# Side-chain choices in a minibinder for an HD domain protein

The target, an HD domain-containing protein from Bacillota: MRNTNIIYELPFIQAHLEELDSLEATRIYCRHNLEHFLSVARICYTLCLEQKVNIPKDLIYTTALLHDLGRVEEIKHGTSHDHASVDLAIQALTYTDYTAEEQASILKAIGNHRGRDVATTDDTFVQLFKQADNLSRDCYNCRVRDLCKWSDERKNLHIKY

The starting 64-residue minibinder: LDEEIPALEKEIISLFRKYIKNGYVTDKQAKEFAKLFRKGNKLRREKRRLKRSGKGSGKPSRRR

In silico complex, binder last:
Amino acid sequence: MRNTNIIYELPFIQAHLEELDSLEATRIYCRHNLEHFLSVARICYTLCLEQKVNIPKDLIYTTALLHDLGRVEEIKHGTSHDHASVDLAIQALTYTDYTAEEQASILKAIGNHRGRDVATTDDTFVQLFKQADNLSRDCYNCRVRDLCKWSDERKNLHIKY
Amino acid sequence: LDEEIPALEKEIISLFRKYIKNGYVTDKQAKEFAKLFRKGNKLRREKRRLKRSGKGSGKPSRRR
Repeated sequence: MRNTNIIYELPFIQAHLEELDSLEATRIYCRHNLEHFLSVARICYTLCLEQKVNIPKDLIYTTALLHDLGRVEEIKHGTSHDHASVDLAIQALTYTDYTAEEQASILKAIGNHRGRDVATTDDTFVQLFKQADNLSRDCYNCRVRDLCKWSDERKNLHIKY
Repeated sequence: LDEEIPALEKEIISLFRKYIKNGYVTDKQAKEFAKLFRKGNKLRREKRRLKRSGKGSGKPSRRR
């Protein structure tokens, strides 16, 4: 997890994580925080192991750490969180030893992770990452499940990961 | 180097913004990003090499 820890320890990444916690402190729906990001990473890595998909663990965790940090800019300035998350990712990836192809794969997954459309793409990593992002929501334990706009078909009403 | 690296980062950001309007980044678009990342990685390695040798970027100092 060398590259994930390099990114996690970057001052501007730490600042975004702390600010996101503060901005979402009163949110009644699913929050965006480090615990959520690590849940997405763990589920995605578990899916890869189950399906025998050979994606580096470090790459999965880096993608999860970065994928929603732009929520800070969205809350504060109305900027698209996809847009802001990618800006942060491009800068953070410069500190890593990922190959250019790995950097592009991370960016592609971040850009395609939107829950608006869970339809599969042609990329196995993007598919599994989107699935993990959905599965990370603990709808079976959510106190506001009945207020949530997700359909029951989309909700996670049973423990699966 | 000092001007090329920021310009390349702006190019990557601009290209990504163009492609995510529909919420999708295709394989072809990802290959374009890989080309730009490869170029950026090469420039950053060269900048680090020059700094280790004590050679600057060539930009004039704001103050002496």

The site is mostly helical, with nonpolar target residues such as Val86, Ile90, Ala100 and Leu107 lying among charged ones such as Asp87, Glu101 and Lys108. The binder meets it with two helices and their connecting loop. Residues numbered 82 or higher belong to the target, and all mutations are in the binder.

The structures and binding effects here are computed estimates, which only experiments could confirm.

## 1. Position 44

Problem: Arg44, in the binder's second helix, rests against target Thr94. What happens with tryptophan in place of Arg44?

Solution: Computed binding goes up, and this candidate becomes the running best. Trp44 also lies against Thr94, which its broad ring may cover better. Binder Ala34 now touches target Ala100, and Arg45 gains hydrogen bonds to the target backbone.

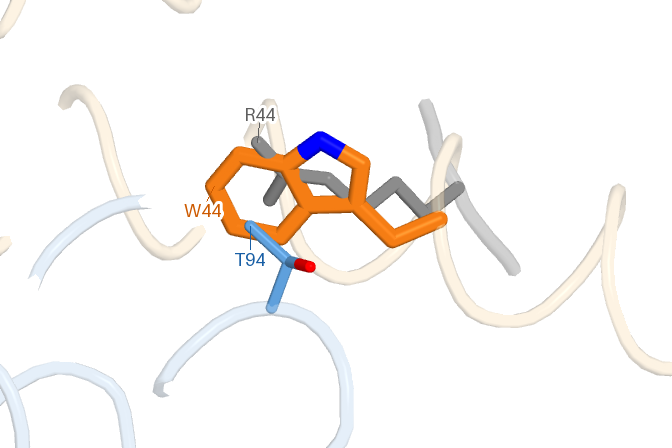
Tryptophan (orange) in place of Arg44 (gray), with target Thr94 (blue). Here and below, any dashes link polar atoms that lie close in one sampled model; the text counts only contacts that most of the models share.

## 2. Position 48

Problem: Farther along that helix, Arg48 hydrogen-bonds to the backbone of target Thr94 and touches Tyr95. What does leucine in place of Arg48 do?

Solution: Predicted binding is weaker, so Arg48 stays. Leucine makes no lasting target contact, probably because it is shorter and its side chain cannot donate a hydrogen bond.

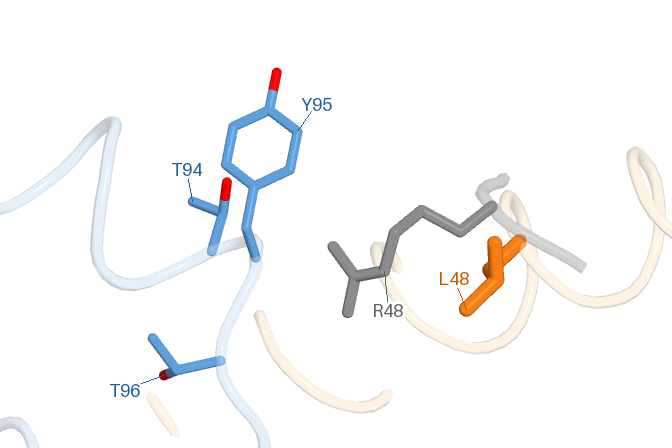
Leucine in place of Arg48, with target Thr94, Tyr95 and Thr96.

## 3. Position 45

Problem: Arg45, in the second helix, hydrogen-bonds to a target loop through the backbone of Thr96 and Tyr98. How does valine in place of Arg45 fare?

Solution: Computed binding goes down sharply, and the mutation is dropped. The binder can no longer be placed reliably on the target. Valine's side chain cannot make those bonds, which suggests that they help anchor the helix.

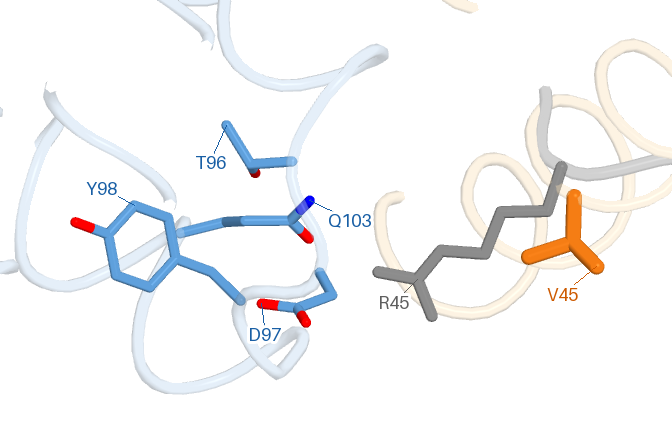
Valine in place of Arg45, with target Thr96, Asp97 and Tyr98.

## 4. Position 20

Problem: Ile20, in the first helix, sits against target Gly111. What follows from methionine in place of Ile20?

Solution: Predicted binding is about the same, and Ile20 remains. Methionine also meets Gly111, so either nonpolar side chain seems able to cover this spot.

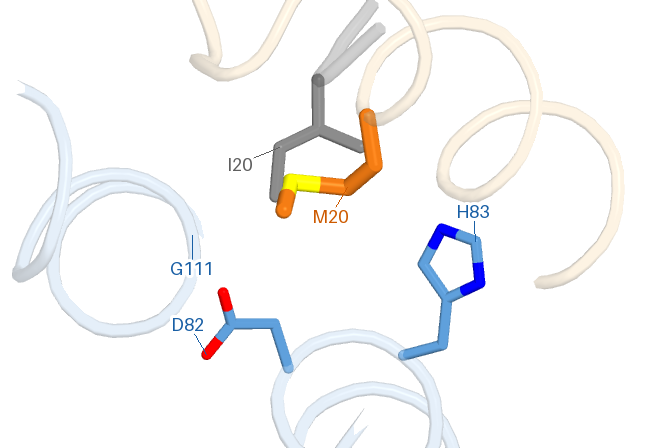
Methionine in place of Ile20, with target Asp82, His83 and Gly111.

## 5. Position 41

Problem: Asn41, in the second helix, hydrogen-bonds to target Gln103. What is the effect of glutamate in place of Asn41?

Solution: The predicted effect is strongly negative, so Asn41 is kept. No dependable bound arrangement emerges. Glutamate is longer, charged and lacks the amide's hydrogen-bond donor, any of which could spoil the pairing.

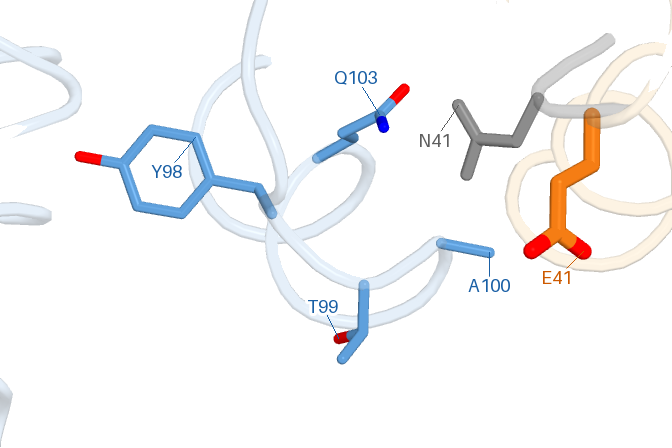
Glutamate in place of Asn41, with target Tyr98, Ala100 and Gln103.

## 6. Position 25

Problem: In the binder's loop, Val25 touches target Lys108 and makes a backbone hydrogen bond to Asn112. What about asparagine in place of Val25?

Solution: Computed binding goes down, and valine stays. Asn25 has no stable target partner, and binder Arg45 loses its bond to Thr96. A polar amide may suit the hydrocarbon stem of Lys108 less well than valine does.

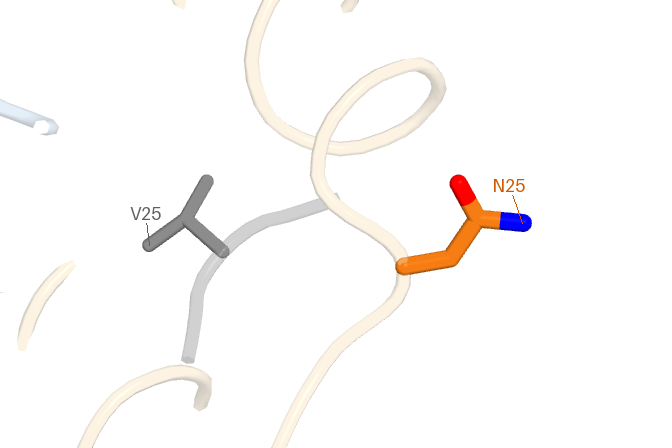
Asparagine in place of Val25, with the old binder laid onto the new pose and no target residue near enough to draw.

## 7. Position 9

Problem: Glu9, in the first helix, hydrogen-bonds to target Gln91. How does isoleucine in place of Glu9 compare?

Solution: Predicted binding is stronger, and Ile9 joins Trp44 in the running best. Isoleucine trades the hydrogen bond for packing against target Thr94. Covering threonine's methyl group may be worth more than a polar bond that competes with water.

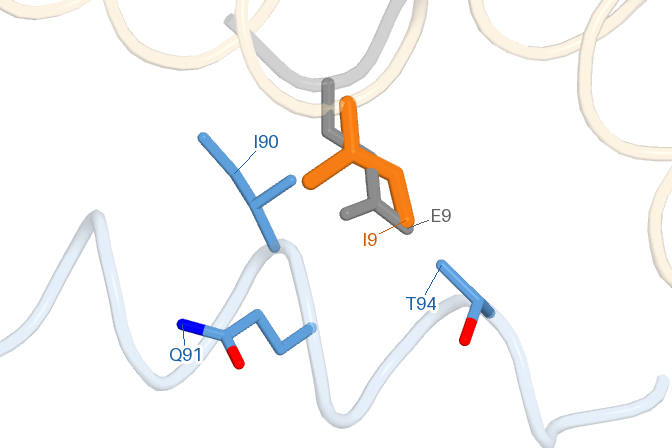
Isoleucine in place of Glu9, with target Ile90, Gln91 and Thr94.

## 8. Position 33

Problem: Phe33, in the second helix, contacts target Ala104. What happens with isoleucine in place of Phe33?

Solution: The predicted effect is positive, so Ile33 is carried forward. It still meets Ala104. Binder Ile20 shifts from target His83 to Val86, Val25 gains packing against Asn112, and Phe37 reaches Ile90. The smaller side chain may let its neighbours settle more snugly.

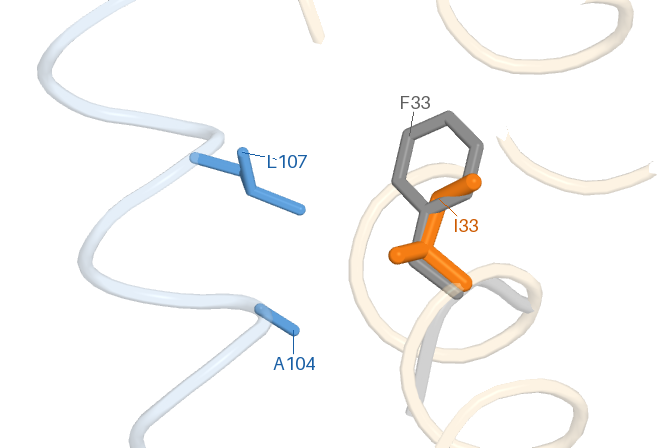
Isoleucine in place of Phe33, with target Ala104 and Leu107.

## 9. Position 34

Problem: Next along the helix, Ala34 lies against target Ala100. What does leucine in place of Ala34 do?

Solution: Predicted binding is much weaker, and Ala34 stays. Leucine touches target Ala100, Glu101 and Ala104, but Val25 loses Lys108, Ile33 loses Ala104, and Trp44 loses the hydrogen bond it makes to the Thr94 backbone in the running best. The added bulk probably props the surfaces apart.

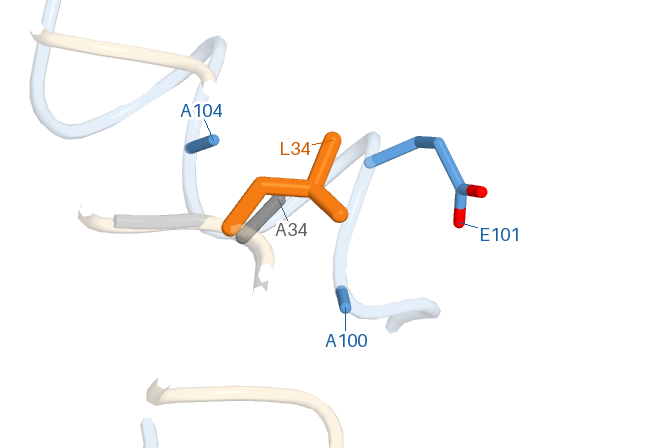
Leucine in place of Ala34, with target Ala100, Glu101 and Ala104.

## 10. Position 24

Problem: Tyr24, in the binder's loop, touches target Asn112 and Thr121 and hydrogen-bonds to the latter. What comes of glycine in place of Tyr24?

Solution: Computed binding hardly moves, and the running best is unchanged. Glycine only grazes target Gly111, Asn112 and Thr120. Binder Ile20, Val25 and Phe37 lose some packing, while Phe16 and Arg17 gain contacts that may compensate.

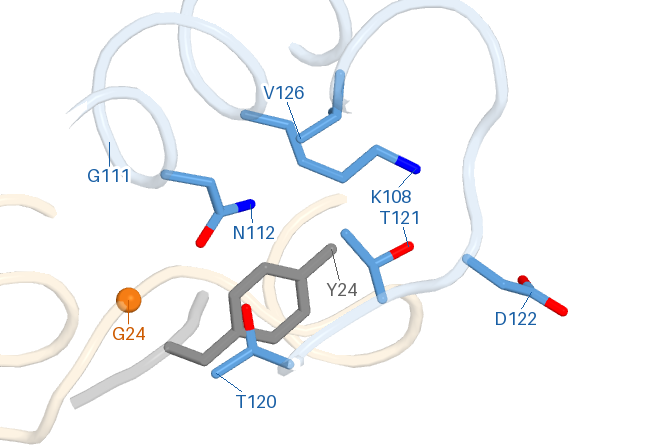
Glycine in place of Tyr24, with target Gly111, Asn112, Thr120 and Thr121.

## 11. Position 24

Problem: Starting from the same contacts with target Asn112 and Thr121, how does isoleucine in place of Tyr24 fare?

Solution: The predicted effect is roughly neutral, so Tyr24 remains. Isoleucine meets target Asp117 instead. Together with the glycine candidate, this suggests that tyrosine's contacts are replaceable.

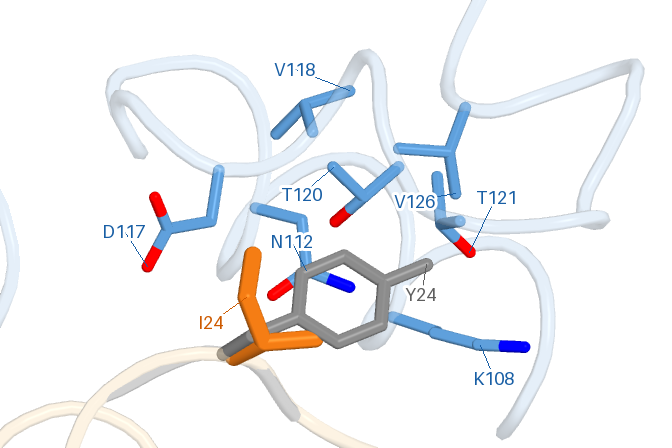
Isoleucine in place of Tyr24, with target Asn112, Asp117 and Thr121.

## 12. Position 30

Problem: Ala30, in the second helix, touches target Lys108. What is the effect of tryptophan in place of Ala30?

Solution: Computed binding goes down, and alanine is retained. Tryptophan reaches both Leu107 and Lys108, but in the first helix Ile13 loses target Asp87, Phe16 loses Leu107 and Arg17 loses His83. The large ring seems to crowd that helix aside.

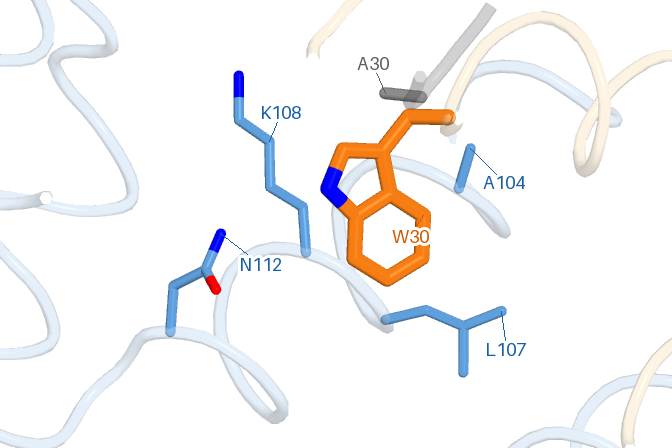
Tryptophan in place of Ala30, with target Leu107 and Lys108.

## 13. Position 34

Problem: Ala34 rests on target Ala100 in the running best. What about phenylalanine in place of Ala34?

Solution: With a negative predicted effect, this candidate is set aside. The ring contacts target Ala100 and Glu101, while binder Arg38 loses its salt bridge to Glu101. As with leucine, a larger side chain appears to gain contacts at its neighbours' expense.

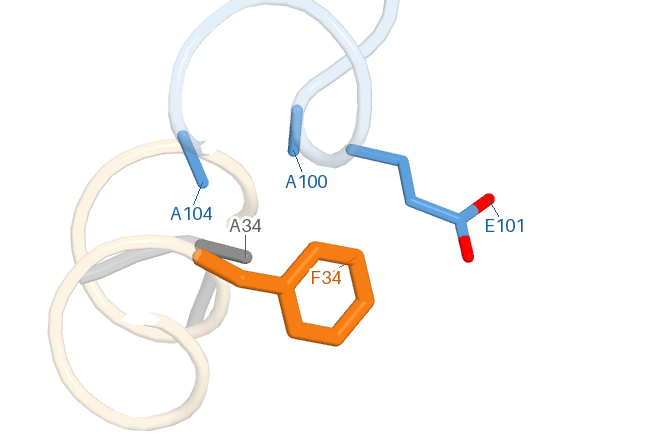
Phenylalanine in place of Ala34, with target Ala100, Glu101 and Ala104.

## 14. Position 17

Problem: Arg17, in the first helix, leans on target His83 and forms a salt bridge with Asp87. What follows from glutamate in place of Arg17?

Solution: Predicted binding is essentially unchanged, and Arg17 stays. Glutamate keeps the His83 contact but puts a negative charge near Asp87. That would normally carry a cost, and the contacts do not explain its absence.

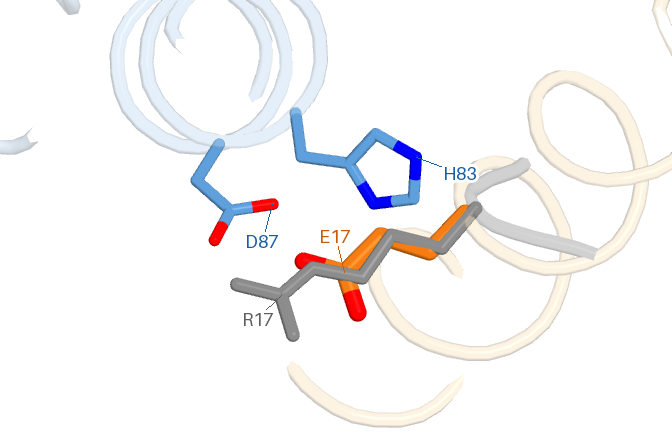
Glutamate in place of Arg17, with target His83 and Asp87.

## 15. Position 44

Problem: Trp44 covers target Thr94 and hydrogen-bonds to its backbone. How does tyrosine in place of Trp44 compare?

Solution: Computed binding goes down steeply, so Trp44 is kept. Tyrosine only brushes Thr94, and binder Arg45 loses its hold on target Thr96, Asp97 and Tyr98. An aromatic ring alone seems insufficient, and tryptophan's shape and ring NH may both matter.

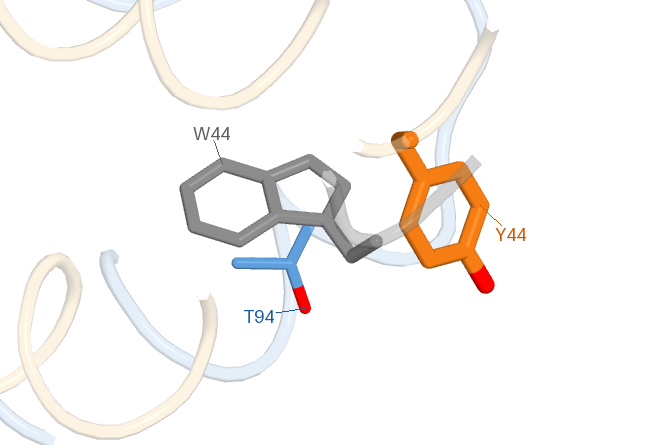
Tyrosine in place of Trp44, with target Thr94.

## 16. Position 25

Problem: Val25 now nestles against target Lys108 and Asn112, with a backbone hydrogen bond to Asn112. What does phenylalanine in place of Val25 do?

Solution: Predicted binding is weaker, and Val25 remains. Phenylalanine keeps the hydrogen bond and the Lys108 contact but packs against Leu107 instead of Asn112, while binder Ile20 loses Val86. Given the asparagine result too, this position seems to suit a compact nonpolar residue.

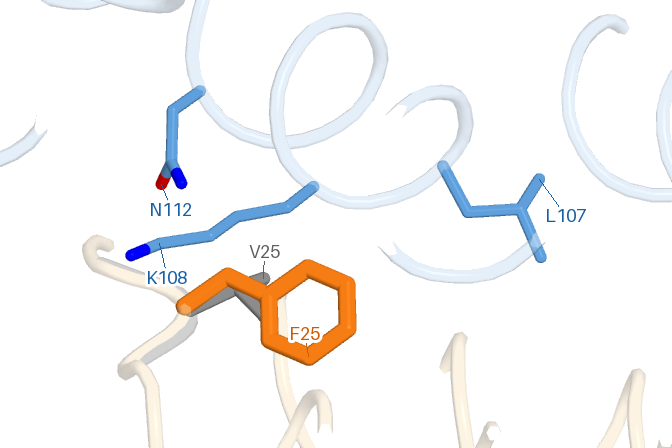
Phenylalanine in place of Val25, with target Leu107, Lys108 and Asn112.

## The overall best and what the predictions favor

Candidate 8 is the overall best: LDEEIPALIKEIISLFRKYIKNGYVTDKQAKEIAKLFRKGNKLWREKRRLKRSGKGSGKPSRRR

It carries Ile9, Ile33 and Trp44, and its predicted binding is much stronger than the starting design's, with a confidently modelled interface.

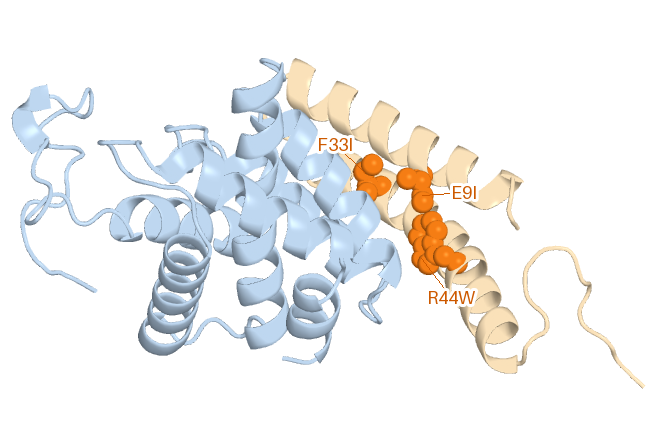
The final complex, with the target pale blue, the binder pale orange and the side chains that differ from the start as orange spheres.

The predictions favor isoleucine at binder position 9 and tryptophan at 44, both against target Thr94. They also favor keeping the hydrogen bonds from Asn41 to target Gln103 and from Arg45 and Arg48 to the target backbone. Modestly sized nonpolar residues suit positions 25 and 33, and alanine suits 30 and 34. Binder Ile12, Ile13, Phe16 and Phe37 cover the nonpolar surface around target Ile90 and Leu107, although no candidate tests them.

Positions 17, 20 and 24 tolerate the mutations tried. The predictions argue against bulk at 30 or 34, asparagine or phenylalanine at 25, glutamate at 41, tyrosine at 44, and shorter nonpolar side chains at 45 or 48.